# Fitting a minibinder to a DUF6922 protein surface

A protein surface that mixes hydrocarbon with polar groups poses a double problem: a binder must cover the greasy side chains while compensating the polar groups for any water they lose. The target here, a DUF6922 domain-containing protein from a Patescibacteria bacterium, presents such a site, with aromatic and aliphatic residues on a helix bordered by charges and loop backbone.

Target sequence: MSFNVDKRKNEQQGVGMIPNYVRPFLWSYNTDKIDLEKHKDRIVVNVLKFGNKKSTEWVTRHYSENEIKKILEGPVAIELDPKSRAYFELVYDVTIPKKKTINV

Starting minibinder, 89 residues: SKEKIKKMKKLFKEALKLFKELKKEGANISDKNLKRFKKLIKQGADMLDLMMAIHKILKELEGYNTPKVNKVRRIFKELLELYHDVYMN

Here is the predicted structure of the unmutated complex.
Amino acid sequence: MSFNVDKRKNEQQGVGMIPNYVRPFLWSYNTDKIDLEKHKDRIVVNVLKFGNKKSTEWVTRHYSENEIKKILEGPVAIELDPKSRAYFELVYDVTIPKKKTINV
Amino acid sequence: SKEKIKKMKKLFKEALKLFKELKKEGANISDKNLKRFKKLIKQGADMLDLMMAIHKILKELEGYNTPKVNKVRRIFKELLELYHDVYMN
Repeated sequence: MSFNVDKRKNEQQGVGMIPNYVRPFLWSYNTDKIDLEKHKDRIVVNVLKFGNKKSTEWVTRHYSENEIKKILEGPVAIELDPKSRAYFELVYDVTIPKKKTINV
Repeated sequence: SKEKIKKMKKLFKEALKLFKELKKEGANISDKNLKRFKKLIKQGADMLDLMMAIHKILKELEGYNTPKVNKVRRIFKELLELYHDVYMN
């Protein structure tokens, strides 16, 4: 019998699953309440924008390349500065949206 | 890191050498993109511009799966990692 019978060890692995070394890059959130699926756009963009090597490696392990590509094509990625935008366009072979220039 | 920057410069020159060889061997590399990459190396252009120029040539080689093309793809990945280490964070 190889199944894990101890379902009484229902740990809060969903809550607080963000590694401590990632938390500094999510300073505007209550990281105790952050949900890795619900808040993935913010997590990915903040870590790619501000994170160090260790935090970036965690993001690329936890989220698939296709998920990261879709997030980078989405609205939160507009916050990336021009150099970061160009770099991640090369890494993921995607077009990242820019802030709209208003023609008057 | 001076060592990582020196390594990036060597990798750009190695990529150029491989692209020239590939073009001589009949690979689909446009004169325009190859001349642009050569010019950027000669001028000591920004690392991001150099990587963009490699990427453009690699797009022309999409579908090639030879050892030499795959070596340039590995060089490009290493350049992206080195760039991140030096200029990002």

Every structure and binding outcome below is computed, and none is measured.

At the start, binder helix 3 lays L48 against target A86 and Y87, rests M52 and H55 on target L90, and pairs K59 with target D93. On binder helix 4, L80 contacts target Y87, L90 and V91 and makes a backbone hydrogen bond to that tyrosine. Binder Y83 and H84 also meet target Y87, while binder M88 lies against target S84 and F88. Each mutant is built from and compared with the current lead, the best design so far.

## The hydrophobic patch

Consider F to L at position 76 with L to M at position 80. The pair is predicted to hurt binding. Binder M80 keeps the leucine's partners, while position 76 loses a faint contact with target L90. Methionine's flexibility may carry a cost, but the contacts explain little.

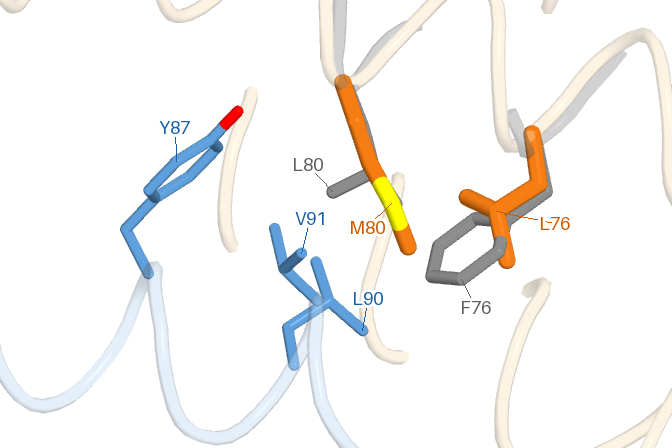
Binder substitutions L to M at 80 and F to L at 76, with old side chains gray, new ones orange, and target Y87, L90 and V91 blue. The close-ups each come from a single predicted structure, whose polar contacts are dashed; the text goes by what most predictions agree on, which may be fewer bonds.

For L to A at position 80 with N to D at position 89, the predicted effect is strongly unfavorable. No reliable bound arrangement emerges. Alanine probably cannot fill the leucine's space, although the new charge at the binder's tip may also contribute.

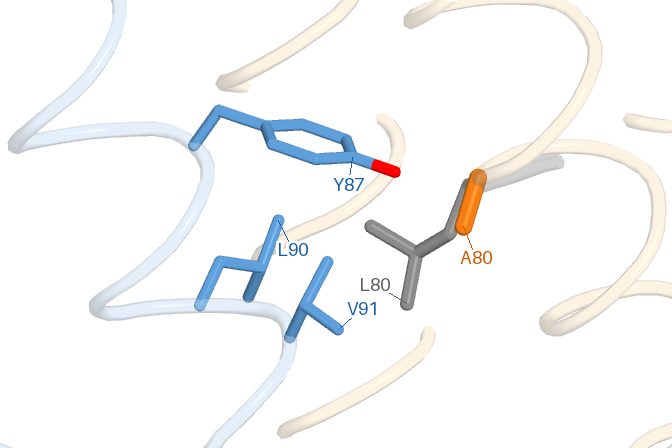
L to A at binder position 80, with target Y87, L90 and V91.

M to N at position 88 with N to Y at position 89 seems to diminish predicted affinity. The short, polar asparagine gives up methionine's packing against target S84 and F88. Binder Y89 only grazes target S84, apparently too little to compensate.

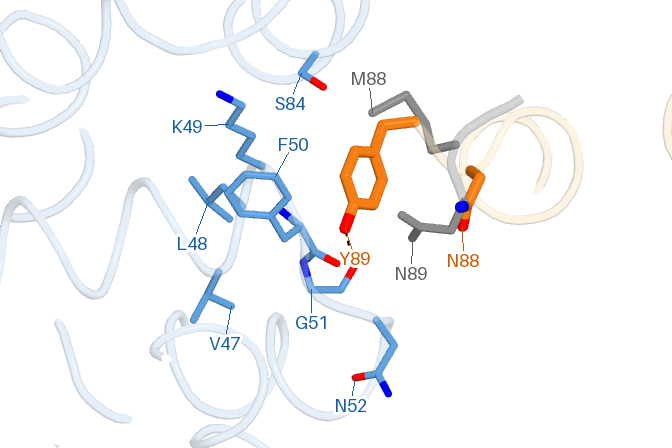
M to N at 88 and N to Y at 89 near target V47 through N52 and S84, with the old binder laid onto the new pose.

The mutant with H to F at position 55 and L to I at position 80, set against the current lead, is a far weaker predicted binder. Its placement is uncertain. Both original residues touch target L90, and isoleucine, which branches closer to the backbone than leucine, may fit differently despite its equal size.

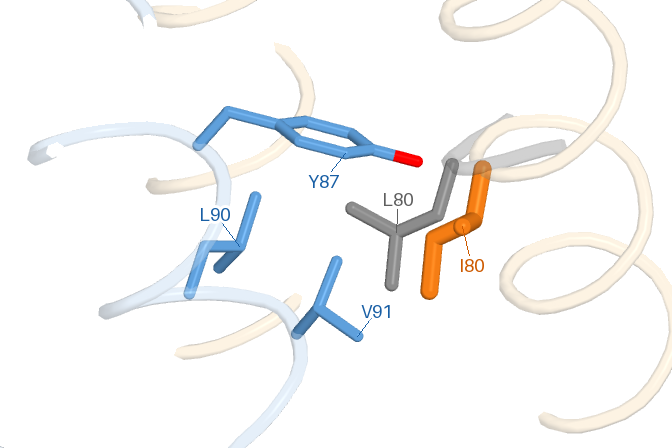
L to I at binder position 80, with target Y87, L90 and V91.

## Around target Y87 and L90

Now take K to E at position 71 with H to Y at position 84. The pair is predicted to help binding, and both substitutions enter the current lead. Where histidine meets only target Y87, binder Y84 also reaches target M1 and K53 and hydrogen bonds to target T56 and the N52 backbone. Binder Y87 gains a backbone hydrogen bond to target K83, which binder M88 now touches too. Position 71 makes no lasting contact before or after, so the longer, hydroxyl-tipped ring is the likelier cause, though it is not tested alone.

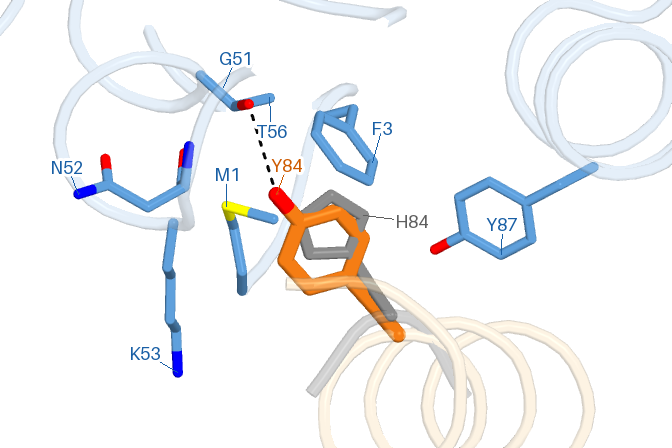
H to Y at binder position 84, with target M1, N52, K53, T56 and Y87.

For M to W at position 51 with F to W at position 76, the computed verdict is strongly unfavorable. The original residues lie beside target L90, the methionine only brushing it. The mutant has no dependable docking, perhaps because the bulky indoles crowd this space or disturb the binder's fold.

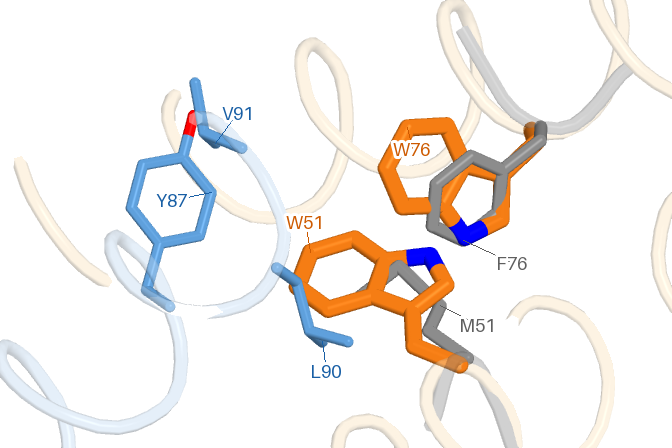
M to W at 51 and F to W at 76, with target Y87, L90 and V91.

M to Y at position 52 with Y to N at position 84 appears to lower modelled affinity. Binder Y52 keeps target L90 and adds hydrogen bonds to target E89 and the A86 backbone. Binder N84, however, retains only target Y87, and its lost reach plausibly outweighs those gains.

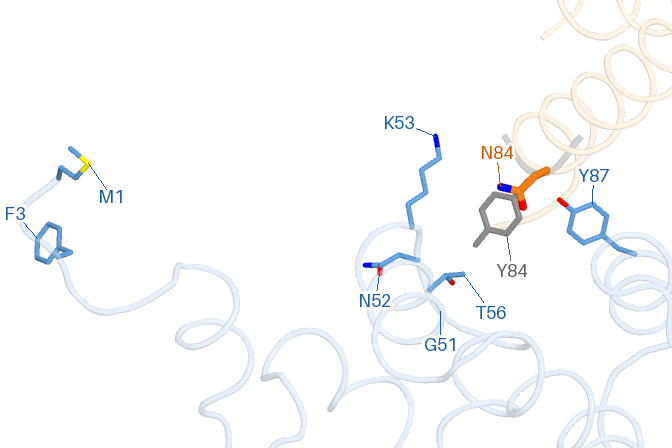
Y to N at binder position 84, with target M1, N52, K53, T56 and Y87.

The mutant with Y to H at position 83 and N to P at position 89 is a weaker predicted binder than the current lead. Binder H83 still meets target Y87, while proline trades a hydrogen bond with the target G51 backbone for one with the K53 backbone. Binder Y84 loses its bond to target N52, and binder Y87 and M88 release target K83, suggesting that the helix end shifts.

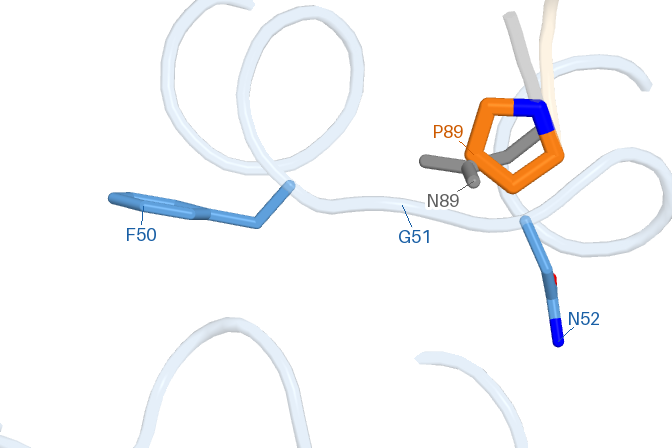
N to P at binder position 89, with target F50, G51 and N52.

Consider L to F at position 80 with M to K at position 88. The pair is predicted to hurt binding severely, and no credible complex results. Phenylalanine may be too broad for the leucine's place, while lysine brings positive charge to a position that touches target K83.

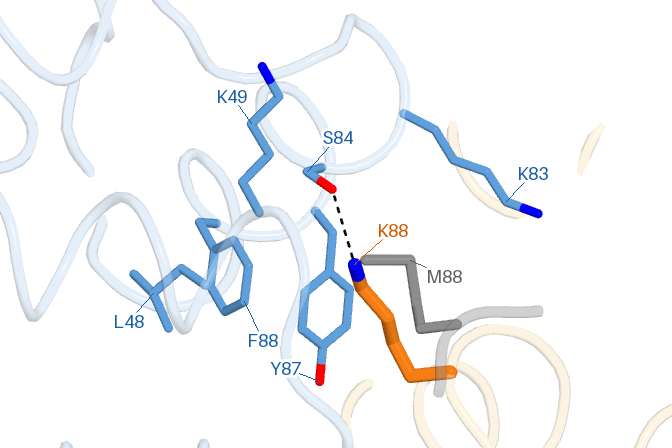
M to K at binder position 88, with target K83, S84, Y87 and F88.

For H to F at position 55 with Y to W at position 84, the prediction is unfavorable. Binder F55 touches target D93 but cannot hydrogen bond to it as histidine does. Binder W84 lies against target T56 and Y87 without the tyrosine's hydrogen bonds, and the lead's salt bridge from binder D85 to target K53 disappears. Aromatic surface seems a poor replacement for these polar links.

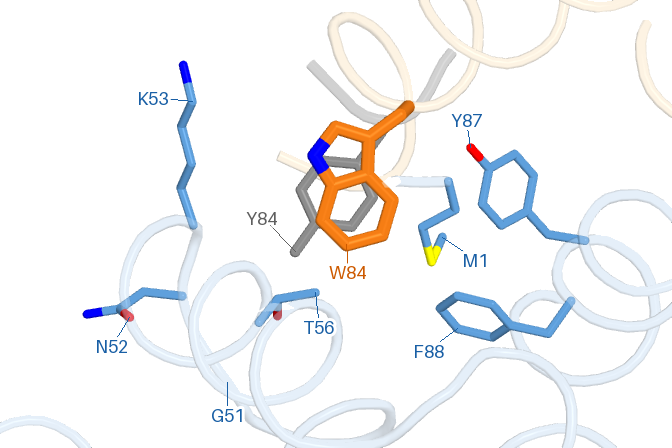
Y to W at binder position 84, with target N52, K53, T56 and Y87.

L to F at position 80 with Y to F at position 83 seems to diminish predicted affinity sharply. Both original residues contact target Y87, and the mutant cannot be placed reliably. Position 83 loses only a hydroxyl, so crowding at position 80 is the more natural suspect.

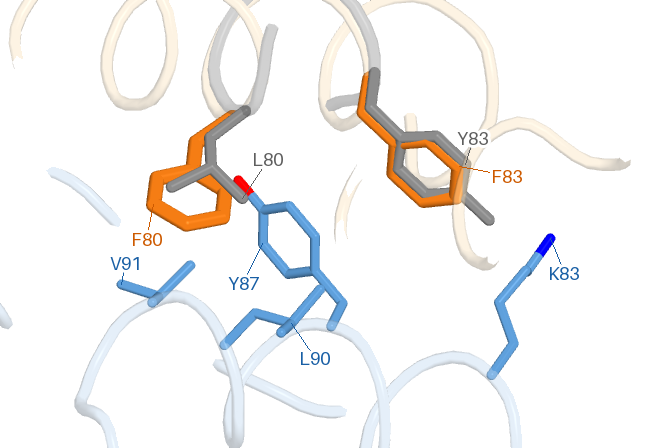
L to F at 80 and Y to F at 83, with target K83, Y87, L90 and V91.

The mutant with L to A at position 48 and L to I at position 80 is expected to bind far more weakly than the current lead. Its bound geometry is unresolved. Both leucines rest on target Y87, so shortening one and reshaping the other may leave that ring poorly covered.

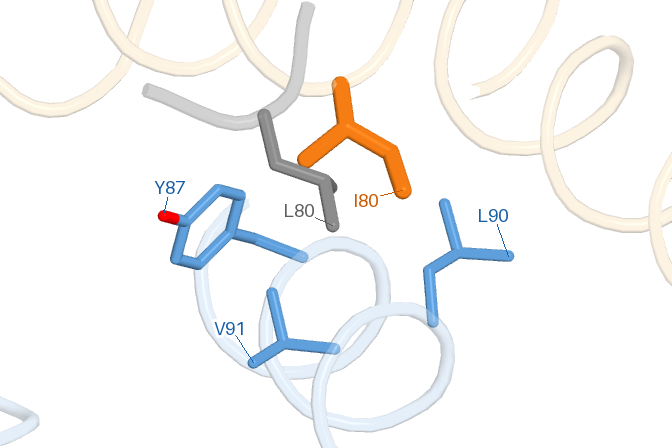
L to I at binder position 80, beside target Y87, L90 and V91.

## The polar rim and neighboring rings

Take D to N at position 85 with Y to R at position 87. The pair is predicted to hurt binding. Neutral binder N85 loses the salt bridge to target K53, and binder R87 bonds to target S84 in place of K83. Binder Y84 also loses its hold on target N52 and K53, so the cost may extend beyond the substituted sites.

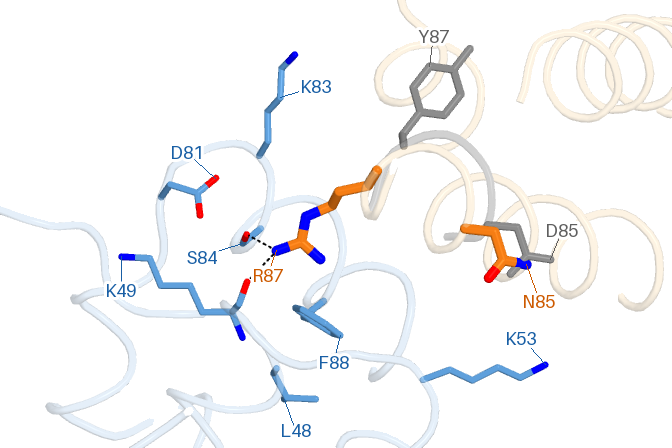
D to N at 85 and Y to R at 87, with target K53, K83 and S84.

For H to Y at position 55 with Y to S at position 84, the computed effect is unfavorable. Binder Y55 preserves the contact with target L90 and the hydrogen bond to D93. Binder S84 scarcely reaches target Y87, and nearby links to target K53 and K83 vanish. A hydroxyl on so short a side chain apparently cannot stand in for tyrosine's.

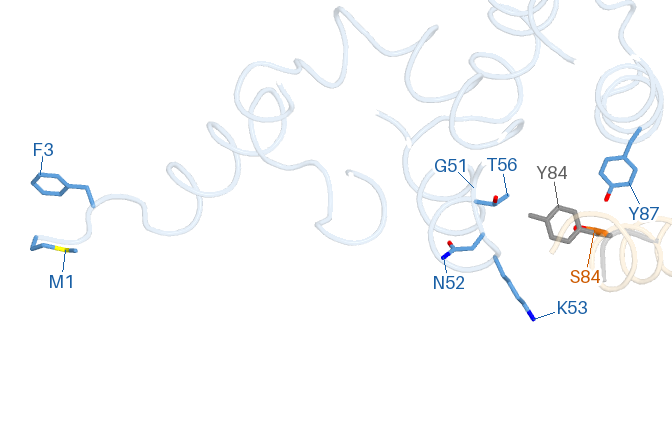
Y to S at binder position 84, with target N52, K53, T56 and Y87.

F to V at position 76 with Y to D at position 83 appears to reduce modelled affinity greatly. No trustworthy complex is available to inspect. The substitutions remove rings from against target L90 and Y87, and aspartate would probably be costly to shield from water there.

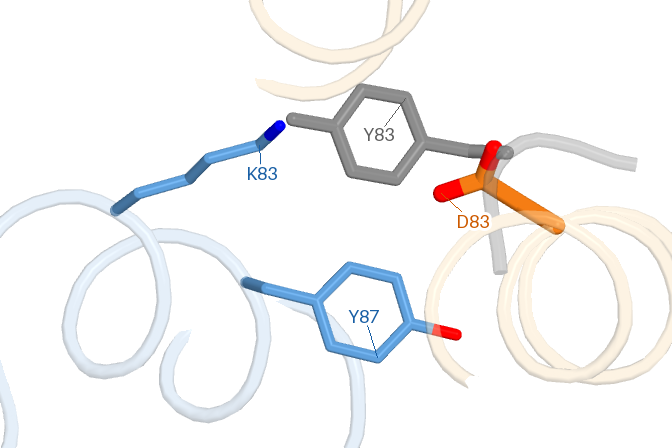
Y to D at binder position 83, with target K83 and Y87.

## Packing along helices 3 and 4

The mutant with M to L at position 51 and M to Q at position 52, set against the current lead, is a stronger predicted binder, and both substitutions are carried forward. Binder L51 brushes target L90 and Q52 lies against it, just as the methionines do. Glutamine may suit a partly exposed edge, but the contacts do not explain the gain.

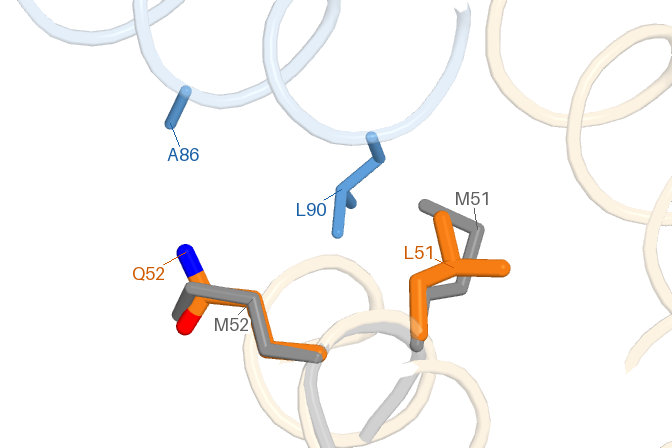
M to L at 51 and M to Q at 52, with target A86 and L90.

Consider L to V at position 80 with N to Y at position 89. The pair is predicted to hurt binding greatly. Binder V80 keeps its links to target Y87 but falls short of L90 and V91, and binder K59 stops packing against target D93. Position 89 remains marginal, which points toward the shortened side chain at 80.

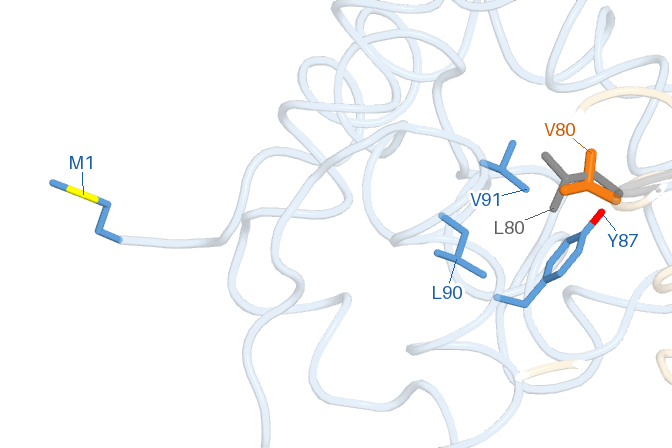
L to V at binder position 80, with target M1, Y87, L90 and V91.

For Q to M at position 52 with M to S at position 88, the prediction is unfavorable. The restored binder M52 still meets target L90, but S88 abandons target K83, S84 and Y87. Binder Y87 loses its bond to target K83, and binder K59 its packing on target D93. Either substitution may contribute.

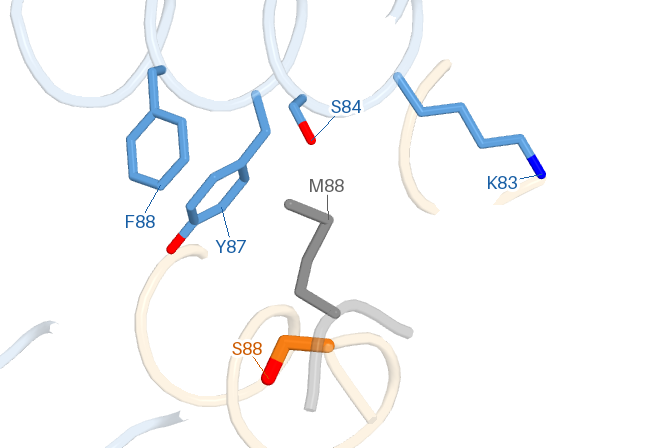
M to S at binder position 88, with target K83, S84, Y87 and F88.

## The assembled interface

The best design carries K to E at position 71, H to Y at position 84, M to L at position 51 and M to Q at position 52. It is predicted to bind far better than the start, with a confidently modelled interface.

Final sequence: SKEKIKKMKKLFKEALKLFKELKKEGANISDKNLKRFKKLIKQGADMLDLLQAIHKILKELEGYNTPKVNEVRRIFKELLELYYDVYMN

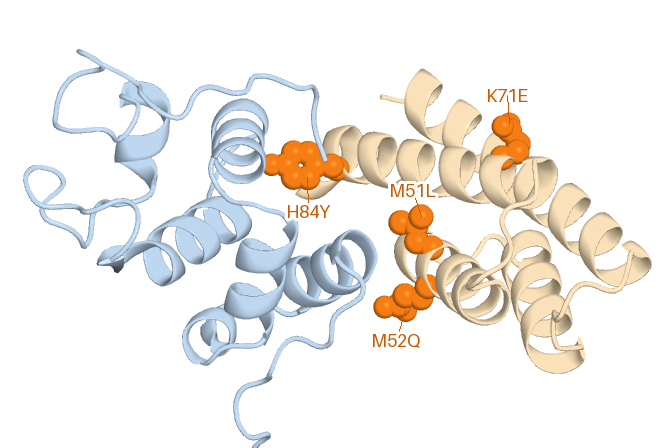
The whole final complex, with the target pale blue, the binder pale orange and side chains that differ from the start as orange spheres.

The predictions favor leucine at binder position 80, spanning target Y87, L90 and V91. Mutants carrying smaller, beta-branched or aromatic residues there fare far worse, and the one carrying methionine also loses ground. At position 84 they favor tyrosine, which packs while hydrogen bonding to target N52 and T56, over histidine, asparagine, serine or tryptophan. At position 88 they favor methionine's long, uncharged chain. Because substitutions come in pairs, these assignments remain inferences.

Around this center, the predictions favor keeping binder L48, F76 and Y83 as hydrophobic cover, L51 together with Q52, H55 and K59 facing target D93, D85 facing target K53, and binder Y87 beside target K83. They disfavor paired tryptophans at positions 51 and 76, short polar or charged residues at 83 and 88, and exchanges that give up the rim's hydrogen bonds for hydrophobic bulk.